What makes a better binder for a greasy, charged helical surface?

The target, a YdcF family protein from Hyphomicrobiales, poses a mixed chemical problem. Its binding site is mostly helical and sets nonpolar and aromatic side chains (Ile3, Ile6, Trp154, Phe155, Trp161, Leu179) among acids (Glu156, Glu158) and bases (Arg162, Lys165, Lys170, Arg173). A binder has to cover the first group without mishandling the charges of the second. Every structure and every binding outcome here is computed, not measured, so each should be read as a prediction.

Target sequence: MDIKLISQCFFPPDSQAGADVAIVFGMSDPARPLARAVELFRARAVRMLLLTGGYNERLGAVEAHEMARLARRDGVPADAILVEDRAANTDENVGFAWELLENRFGRGGIGSVTLLTIHYHLRRACLAARRKFPAEVALHWACYPSLYYSAENWFEVERGWRDVKSEITKIERYYRLTLADIVRQTL

The binder is a 92-residue minibinder, which meets this site mainly through its helices 3 and 4 and the loop between them. Each variant below changes the current lead, meaning the best design so far.

Starting binder, the first current lead: MKIIEHFIDKLKDIEKTMSPENAAIIKEIIKKIKKLFKKNNGDAKSQKKVIREIRLDVLVNFTGDDEEEWEAVFRVLNKVLKEIEKEEKKDQ

Computed backbone of the complex, before any changes:
């Protein structure tokens, strides 16, 4: 297995397509995903932001609420923001987000979604979305980088190695895919 | 050389806490490290390459819920790399 293939797999370039909505995954530093989300919104790459994430002990607050506060501060209109504030894991992020979109817009109301997360997590976010979303919904993605490593050096930095290995292990367990399967699959 | 034996002892300790499948992988890692440092020393570039290949093997082959243990293995392998780099600088 070539390290370059693993790097390309877990640190892909952003997709070039816009979408009806960006689903923005929360984390312990909500400013990071939110800054990228506001860029997409201002560029009109998406028309709405769905901010997902429940209580985070490191943050001491609800991830989606903090992201919503930042989005409004940065000029995103309240009617362009949807909040999902219960999710405690990736499957719930995706499932609760889709449930909210269907309740708000009805079946067939959303045809395309941009998944917005930190780049090494993207593969698992996409796998979760493909299980939960109708097959006809187009999936796109936008990522933000780690503060600690890059696609070029993650393997030399303990935090980078740990983050990527953790994702590989979770994908293998939850989706019964080998690393070879993961690397072969086009996003 | 004595420092490498210290790192090998750390790997043996970690091996004791792992699943049988992952413990077998650590046994192979230990054999590779012993072989690497028992021959007439290859150059530092060759040694670093082998240790980086071992780290890739950890990424690819370790499975299951032994997350703390494989992180500990990774940290030991990084310390081995740092020791090789330290010795390389002495020769410059």
């Amino acid at each position: 297995m070539d390290i370059k293939l693993i790097s390309q797999c877990f640190f892909p370039p952003d997709s070039q397509a816009g979408a009806d909505v960006a689903i923005v995954f929360g984390m312990s530093d909500p400013a990071r995903p939110l800054a990228r989300a506001v860029e997409l919104f201002r560029a009109r790459a998406v028309r709405m932001l769905l901010l997902t994430g429940g209580y985070n002990e490191r943050l001491g607050a609800v991830e989606a609420h903090e992201m919503a506060r930042l989005a409004r501060r940065d000029g995103v209109p309240a009617d362009a923001i949807l909040v999902e504030d219960r999710a405690a894991n990736t499957d719930e992020n995706v499932g609760f987000a889709w449930e909210l979109l269907e309740n708000r817009f009805g079946r067939g109301g959303i045809g395309s979604v941009t998944l917005l997360t930190i780049h090494y997590h993207l593969r698992r976010a996409c796998l979760a979305a493909r299980r939960k979303f109708p097959a006809e919904v187009a999936l796109h993605w936008a990522c933000y980088p780690s503060l600690y490593y890059s696609a070029e050096n993650w393997f030399e930095v303990e935090r980078g190695w740990r983050d990527v290995k953790s994702e590989i292990t979770k994908i293998e367990r939850y989706y019964r895919l080998t690393l070879a399967d993961i690397v072969r699959q086009t996003l | 050389m004595k420092i490498i034996e210290h790192f090998i002892d750390k790997l043996k300790d970690i091996e004791k806490t792992m699943s049988p499948e992952n413990a077998a992988i650590i046994k192979e890692i230990i054999k590779k490290i012993k072989k690497l440092f028992k021959k007439n020393n290859g150059d530092a570039k060759s040694q670093k390459k082998v240790i980086r290949e071992i780290r890739l093997d950890v990424l690819v082959n370790f499975t299951g819920d032994d997350e703390e243990e494989w992180e500990a293995v990774f940290r030991v392998l990084n310390k081995v790399l740092k020791e090789i780099e330290k010795e390389e600088k002495k020769d410059q």

What happens if Leu59Arg places a long, positively charged side chain in the middle of binder helix 3?

Prediction: Leu59Arg is much less likely to bind, by the model, and the starting design stays the current lead. Leu59 packs against target Ile6, Trp154, Trp161, Lys165 and Ile168, and its backbone hydrogen-bonds to Lys165. With Arg59 the model finds no trustworthy placement. A likely reason is that a charged side chain suits this largely nonpolar patch poorly, with Lys165 close by.

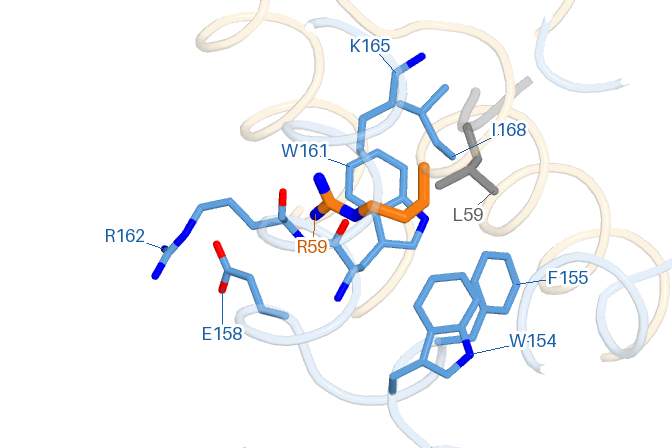
Leu59Arg, laid onto the earlier design's pose, with the old side chain in gray, the new one in orange and target residues, including Trp161, Lys165 and Ile168, in blue. In every panel, a dashed line is a polar contact in that particular model; a bond that most other predictions lack is treated as absent in the text.

Leu56 also sits on binder helix 3. Does the mutation Leu56Tyr, which adds an aromatic ring and a hydroxyl, help or hurt?

Prediction: Leu56Tyr is expected to reduce affinity greatly, and the current lead is unchanged. Leu56 packs against target Phe155, but the tyrosine variant yields no dependable pose, so there are no new contacts to interpret. Perhaps the larger, more polar side chain is hard to fit here.

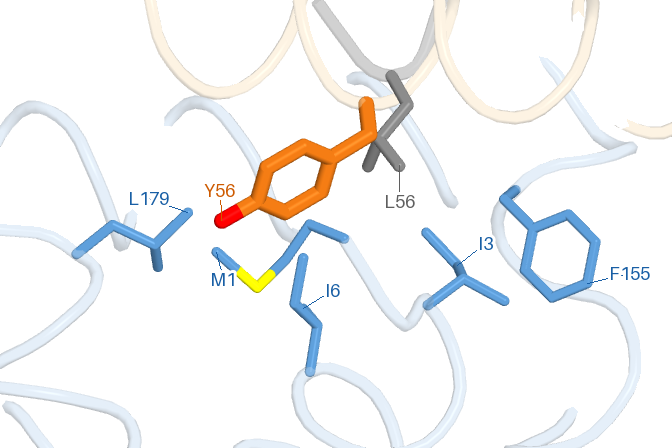
Leu56Tyr with target residues Met1, Ile3, Ile6, Phe155 and Leu179.

And if the same leucine becomes a flexible, positively charged residue, Leu56Lys?

Prediction: the lysine variant is also predicted to bind far worse, so Leu56 is kept. Its contact with target Phe155 has no reliable replacement, because the model again gives no pose to trust. A charge is probably a poor exchange for a nonpolar side chain facing an aromatic one.

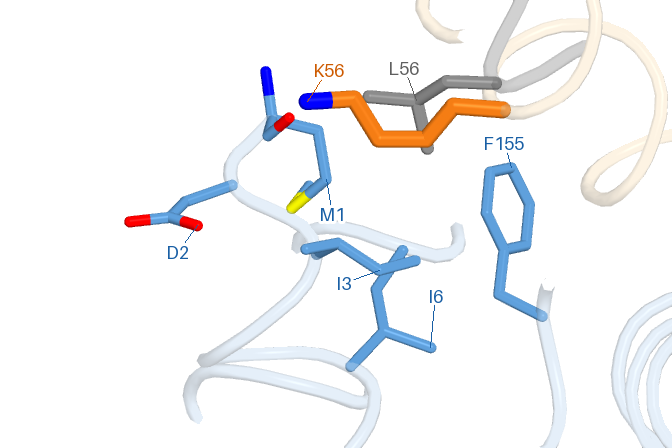
Leu56Lys, laid onto the earlier design's pose, near target residues Met1, Asp2, Ile3, Ile6 and Phe155.

Next to it, Arg55 is charged. What does Arg55Met do, swapping that charge for a flexible nonpolar side chain?

Prediction: affinity increases by a large margin in the model, and Arg55Met becomes the current lead. Arg55 packs on target Phe155, hydrogen-bonds to that residue's backbone and forms a salt bridge with Glu156. Met55 gives these up and packs on target Trp161 instead. Nearby, Leu56 gains contacts with Asp2 and Trp161. The inference is that nonpolar contact with the tryptophan is worth more here than the lost polar interactions.

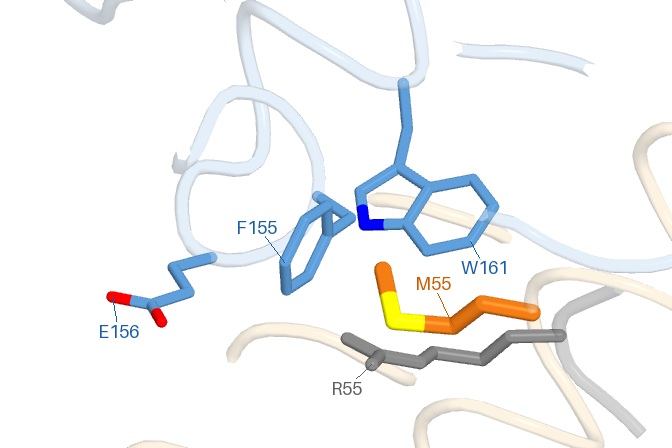
Arg55Met with target residues Phe155, Glu156 and Trp161.

Val60 is a small nonpolar residue on helix 3. Does the slightly larger Val60Ile improve on it?

Prediction: predicted affinity stays about level, and the current lead keeps Val60. Valine and isoleucine both pack on target Met1 and Leu179. The two side chains are similar in character, which plausibly explains the near tie.

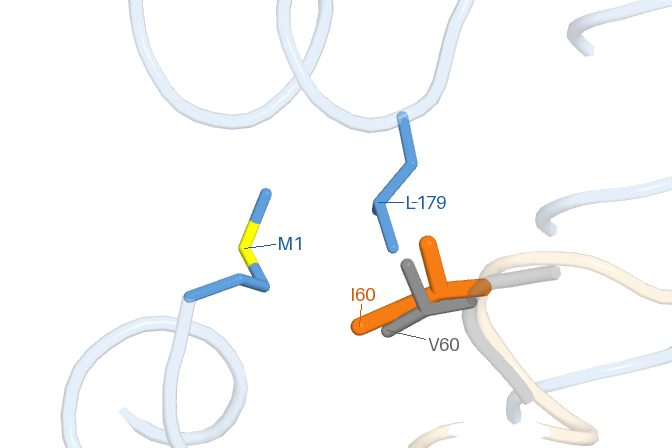
Val60Ile with target residues Met1 and Leu179.

Trp70 lies on binder helix 4. Can a slimmer nonpolar side chain do its work, as in Trp70Met?

Prediction: Trp70Met is predicted to bind much worse and is not carried forward. In the current lead, Trp70 packs on target Arg162, Lys165 and Ser166, whereas Met70 keeps only Lys165. Met55 and Leu56 also lose their contacts with Trp161. Methionine probably offers too little surface to replace the broad aromatic ring.

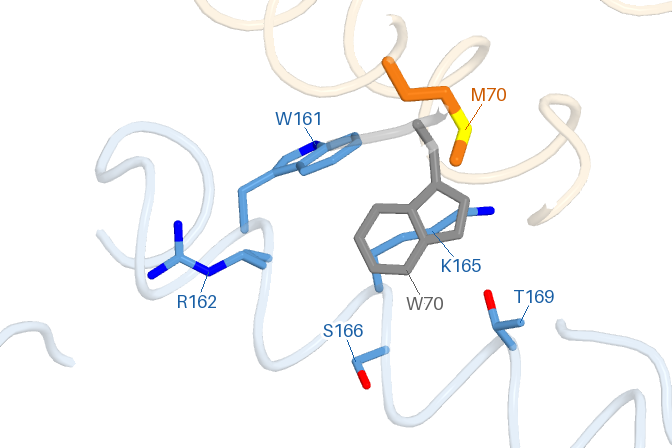
Trp70Met with target residues Trp161, Arg162, Lys165, Ser166 and Thr169.

What follows from Arg52Gln, which removes a positive charge from helix 3 but keeps a polar side chain?

Prediction: the variant is more likely to bind, by the model, and Arg52Gln joins Arg55Met in the current lead. Arg52 only grazes target Phe155, Glu156 and Trp161. Gln52 touches the same residues just as lightly, plus Ile3. Contacts this slight do not explain the gain.

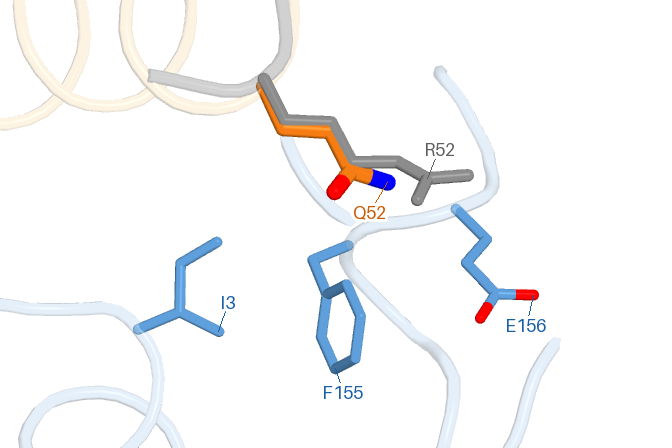
Arg52Gln with target residues Ile3, Phe155 and Glu156.

Gly64 sits in the loop between the two helices. Would Gly64Ile gain useful nonpolar contact there?

Prediction: a large drop in affinity is predicted, and Gly64 remains. The glycine makes only slight contact with target Thr169. Ile64 does pack on Lys165, but Leu59 loses Ile6, and Val60 loses both Met1 and Leu179. The bulkier side chain may fit the loop only at the expense of its neighbors.

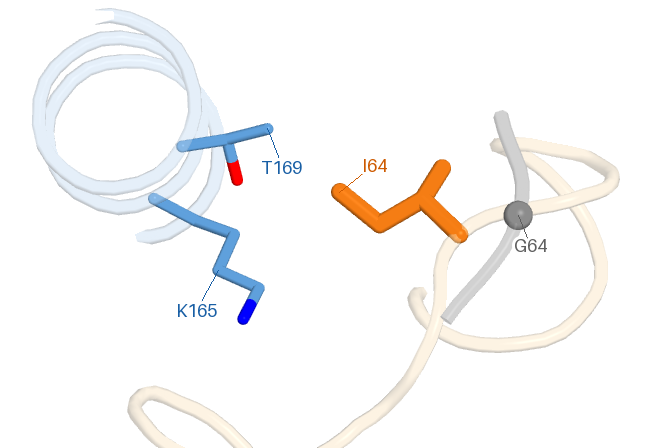
Gly64Ile, with the old binder laid onto the new pose, near target residues Lys165 and Thr169.

Phe74 is on helix 4. What if Phe74His keeps an aromatic ring but makes it smaller and more polar?

Prediction: Phe74His is expected to reduce affinity sharply, leaving the current lead as it was. Phe74 packs on target Trp161, Arg162 and Lys165. His74 keeps Trp161 and adds Glu158, but loses the two basic residues, while Met55 and Leu56 move off Trp161 and onto Phe155. Aromaticity alone seems insufficient; the greater polarity of histidine may count against it.

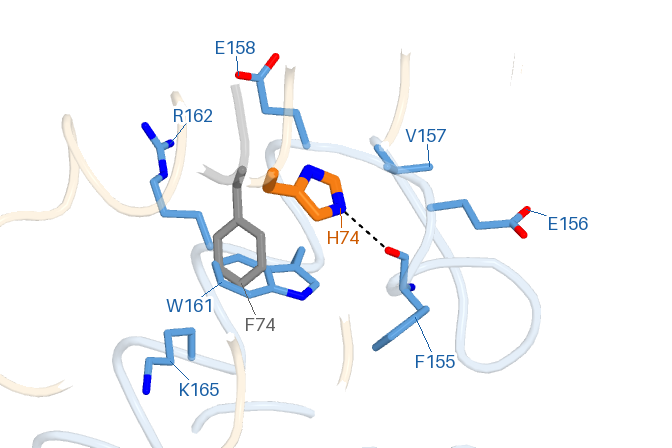
Phe74His with target residues from Phe155 to Lys165, including Glu158, Trp161 and Arg162.

Val58, on helix 3, is small. Does Val58Trp, a very large aromatic replacement, change much?

Prediction: predicted affinity barely moves, and Val58 is retained. Valine only brushes target Lys165, and Trp58 has no lasting target contact. Elsewhere the changes are mixed: Leu59 loses several contacts, while Glu71 gains a salt bridge with Arg162. Such a peripheral position probably tolerates a change of size.

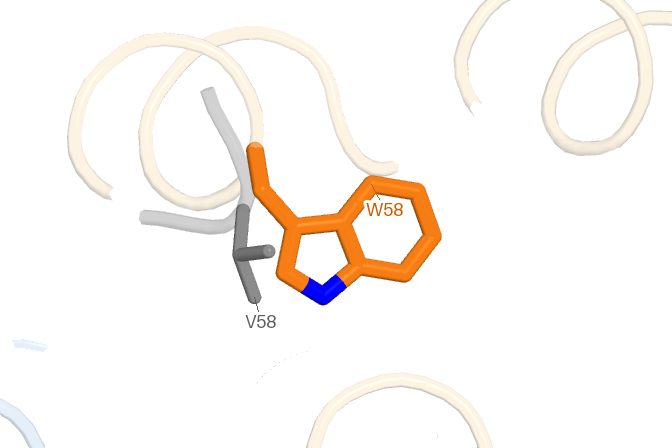
Val58Trp, where no target residue is close enough to be drawn.

Asp65 is an acidic loop residue. What does Asp65Leu do by replacing its charge with a nonpolar side chain?

Prediction: the leucine variant is much less likely to bind, by the model, so Asp65 stays. Asp65 forms a salt bridge with target Arg173, while Leu65 makes no steady contact with the target. Leu59 also loses Ile6, Val164 and its backbone hydrogen bond to Lys165. Losing an opposite-charge pairing is a reasonable explanation.

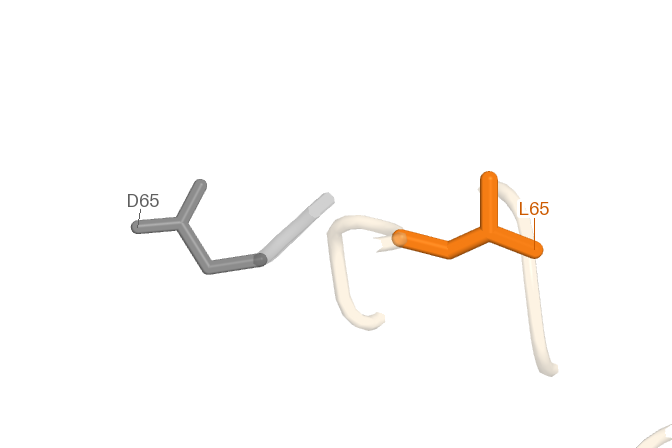
Asp65Leu, with the old binder laid onto the new pose and no target residue close enough to be drawn.

Phe62 is another loop residue. Can Phe62Leu, still nonpolar but no longer aromatic, take its place?

Prediction: affinity decreases strongly in the model, and Phe62 is kept. The backbone of Phe62 hydrogen-bonds to target Lys165; Leu62 only skims that residue, and the whole pose shifts. Met55, Leu56 and Leu59 all lose Trp161. These contacts show what is lost, but not why the phenylalanine ring matters.

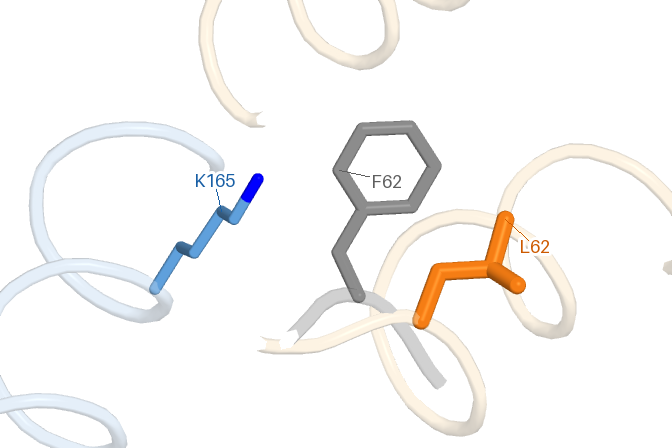
Phe62Leu with target residue Lys165.

Trp70 sits near basic target residues. Could the acidic side chain of Trp70Asp serve better?

Prediction: Trp70Asp is predicted to bind far worse, and the current lead keeps its tryptophan. Trp70's packing on target Arg162, Lys165 and Ser166 disappears, Asp70 lies against Trp161, and the pose shifts. Opposite charge evidently does not make up for the lost aromatic surface in this model.

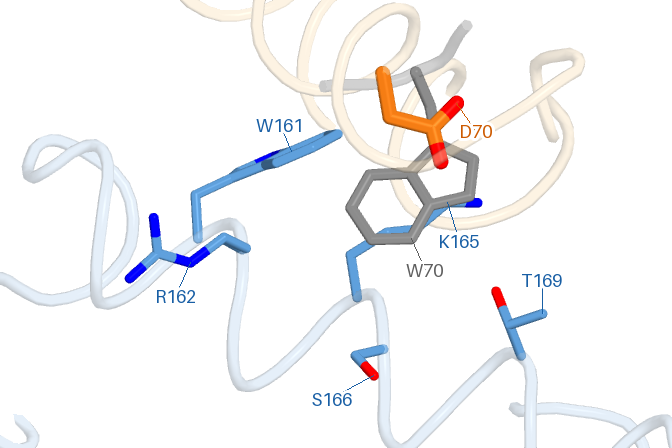
Trp70Asp with target residues Trp161, Arg162, Lys165, Ser166 and Thr169.

Gln52 is neutral. What changes with Gln52Glu, which is similar in size but negatively charged?

Prediction: Gln52Glu is expected to weaken binding greatly, so Gln52 remains. In place of glutamine's light touches, Glu52 packs on target Phe155 but comes close to Glu156, which carries the same charge. Met55 and Leu56 also lose Trp161. Repulsion between the two acids is a plausible cause.

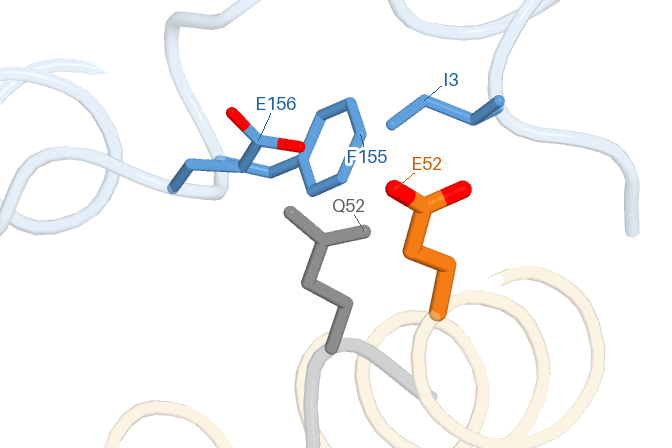
Gln52Glu with target residues Ile3, Phe155 and Glu156.

How does helix 4 fare with Phe74Asp, a small acid in place of a large aromatic residue?

Prediction: the aspartate variant is predicted to bind much worse and is set aside. Phe74 packs on target Trp161, Arg162 and Lys165, but with Asp74 the model commits to no clear pose. A small charged side chain probably cannot replace the nonpolar surface offered to Trp161, even with bases nearby.

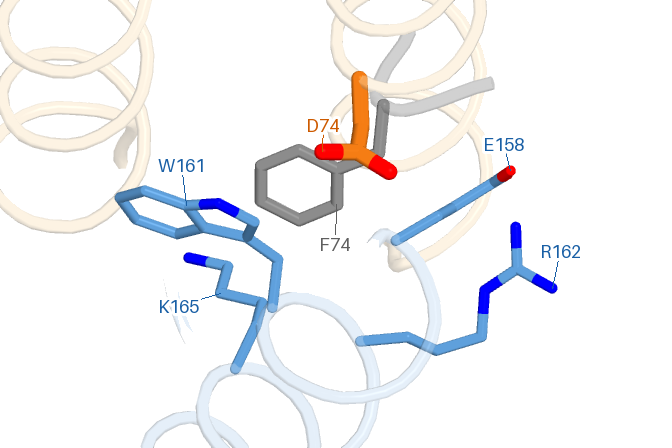
Phe74Asp with target residues Glu158, Trp161, Arg162 and Lys165.

Glu67 sits on helix 4. Does it matter if Glu67Asn removes the charge but keeps a polar side chain?

Prediction: the variant is less likely to bind, by the model, and Glu67 stays in the current lead. Glu67 lightly touches target Ser166 and Lys170, and Asn67 holds no steady contact. Loss of a negative charge near Lys170 may contribute, though such faint contacts leave this uncertain.

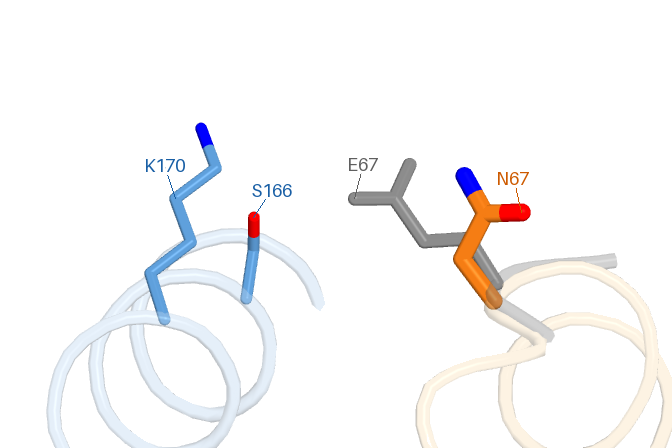
Glu67Asn with target residues Ser166 and Lys170.

With Gln52 now in the current lead, does Trp70Met fare any differently from before?

Prediction: it is again expected to reduce affinity by a wide margin, and Trp70 holds its place. Met70 packs on target Trp161 and Lys165 but loses Arg162 and Ser166. Met55 and Leu56 come away from Trp161, and Leu59 from Ile6. As before, methionine's smaller, nonaromatic side chain is the likely weakness.

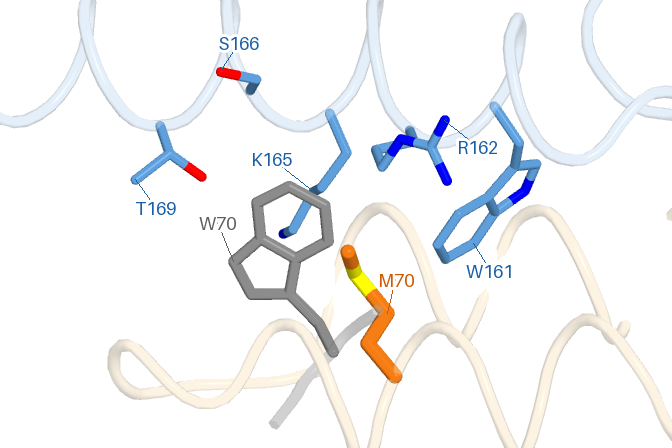
Trp70Met, in the lead carrying Gln52, with target residues Trp161, Arg162, Lys165, Ser166 and Thr169.

Could Asp65 give way to a large aromatic residue that can still form polar contacts, as in Asp65Tyr?

Prediction: Asp65Tyr is predicted to bind far worse, and the current lead keeps Asp65. Tyr65 packs on target Thr169 and Arg173, and its backbone hydrogen-bonds to Arg173, yet the salt bridge is gone. Leu56 loses Trp161, and Leu59 loses Ile6 and Val164. Added contact apparently does not replace the aspartate's charge.

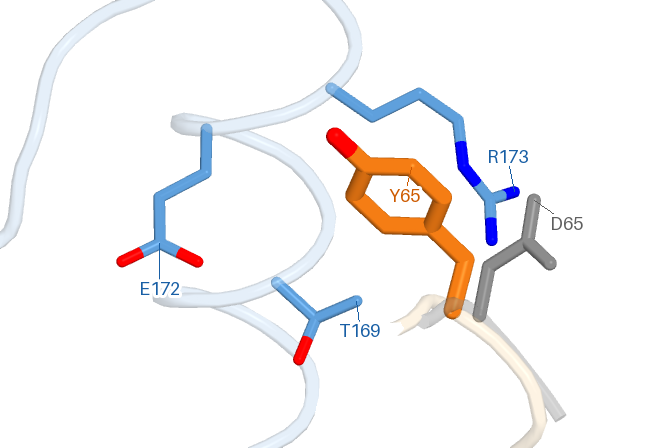
Asp65Tyr with target residues Thr169, Glu172 and Arg173.

The best design overall is therefore the start with Arg52Gln/Arg55Met, and the model expects it to bind far better than the start.

Final binder: MKIIEHFIDKLKDIEKTMSPENAAIIKEIIKKIKKLFKKNNGDAKSQKKVIQEIMLDVLVNFTGDDEEEWEAVFRVLNKVLKEIEKEEKKDQ

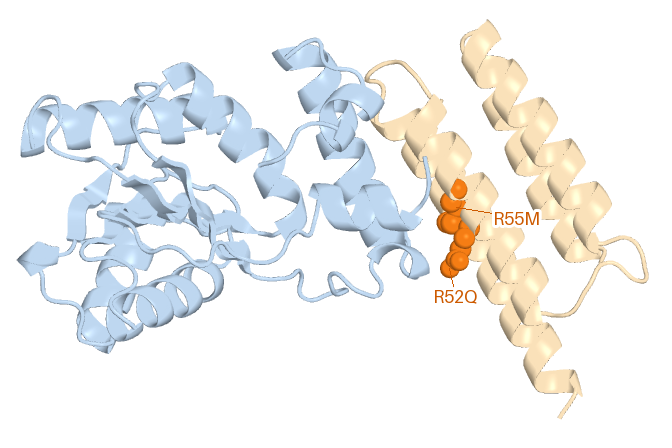
The whole final complex, with the target in pale blue, the binder in pale orange and the side chains that differ from the start as orange spheres.

What, then, does this target want from a binder? The predictions favor a nonpolar core on helix 3. Leu56 and Leu59 should stay nonpolar, since the polar or charged replacements tried there do badly, and Met55 is preferred to arginine beside target Trp161. Position 60 accepts valine or isoleucine against Met1 and Leu179, and position 58 tolerates either valine or tryptophan.

On helix 4, the predictions favor large aromatic side chains: Trp70 over methionine or aspartate, and Phe74 over histidine or aspartate. In the loop, they favor Asp65 for its charge pairing with target Arg173, Phe62 over leucine, and Gly64 over bulky isoleucine.

Near target Glu156, neutral Gln52 is favored over both arginine and glutamate. An added acid there is best avoided, though the advantage over arginine remains unexplained. Glu67 appears to help more modestly, perhaps through its charge near Lys170. The broad lesson is to cover the nonpolar surface first, place charges only where they meet an opposite partner, and be wary of changes that pull neighboring residues away from Trp161.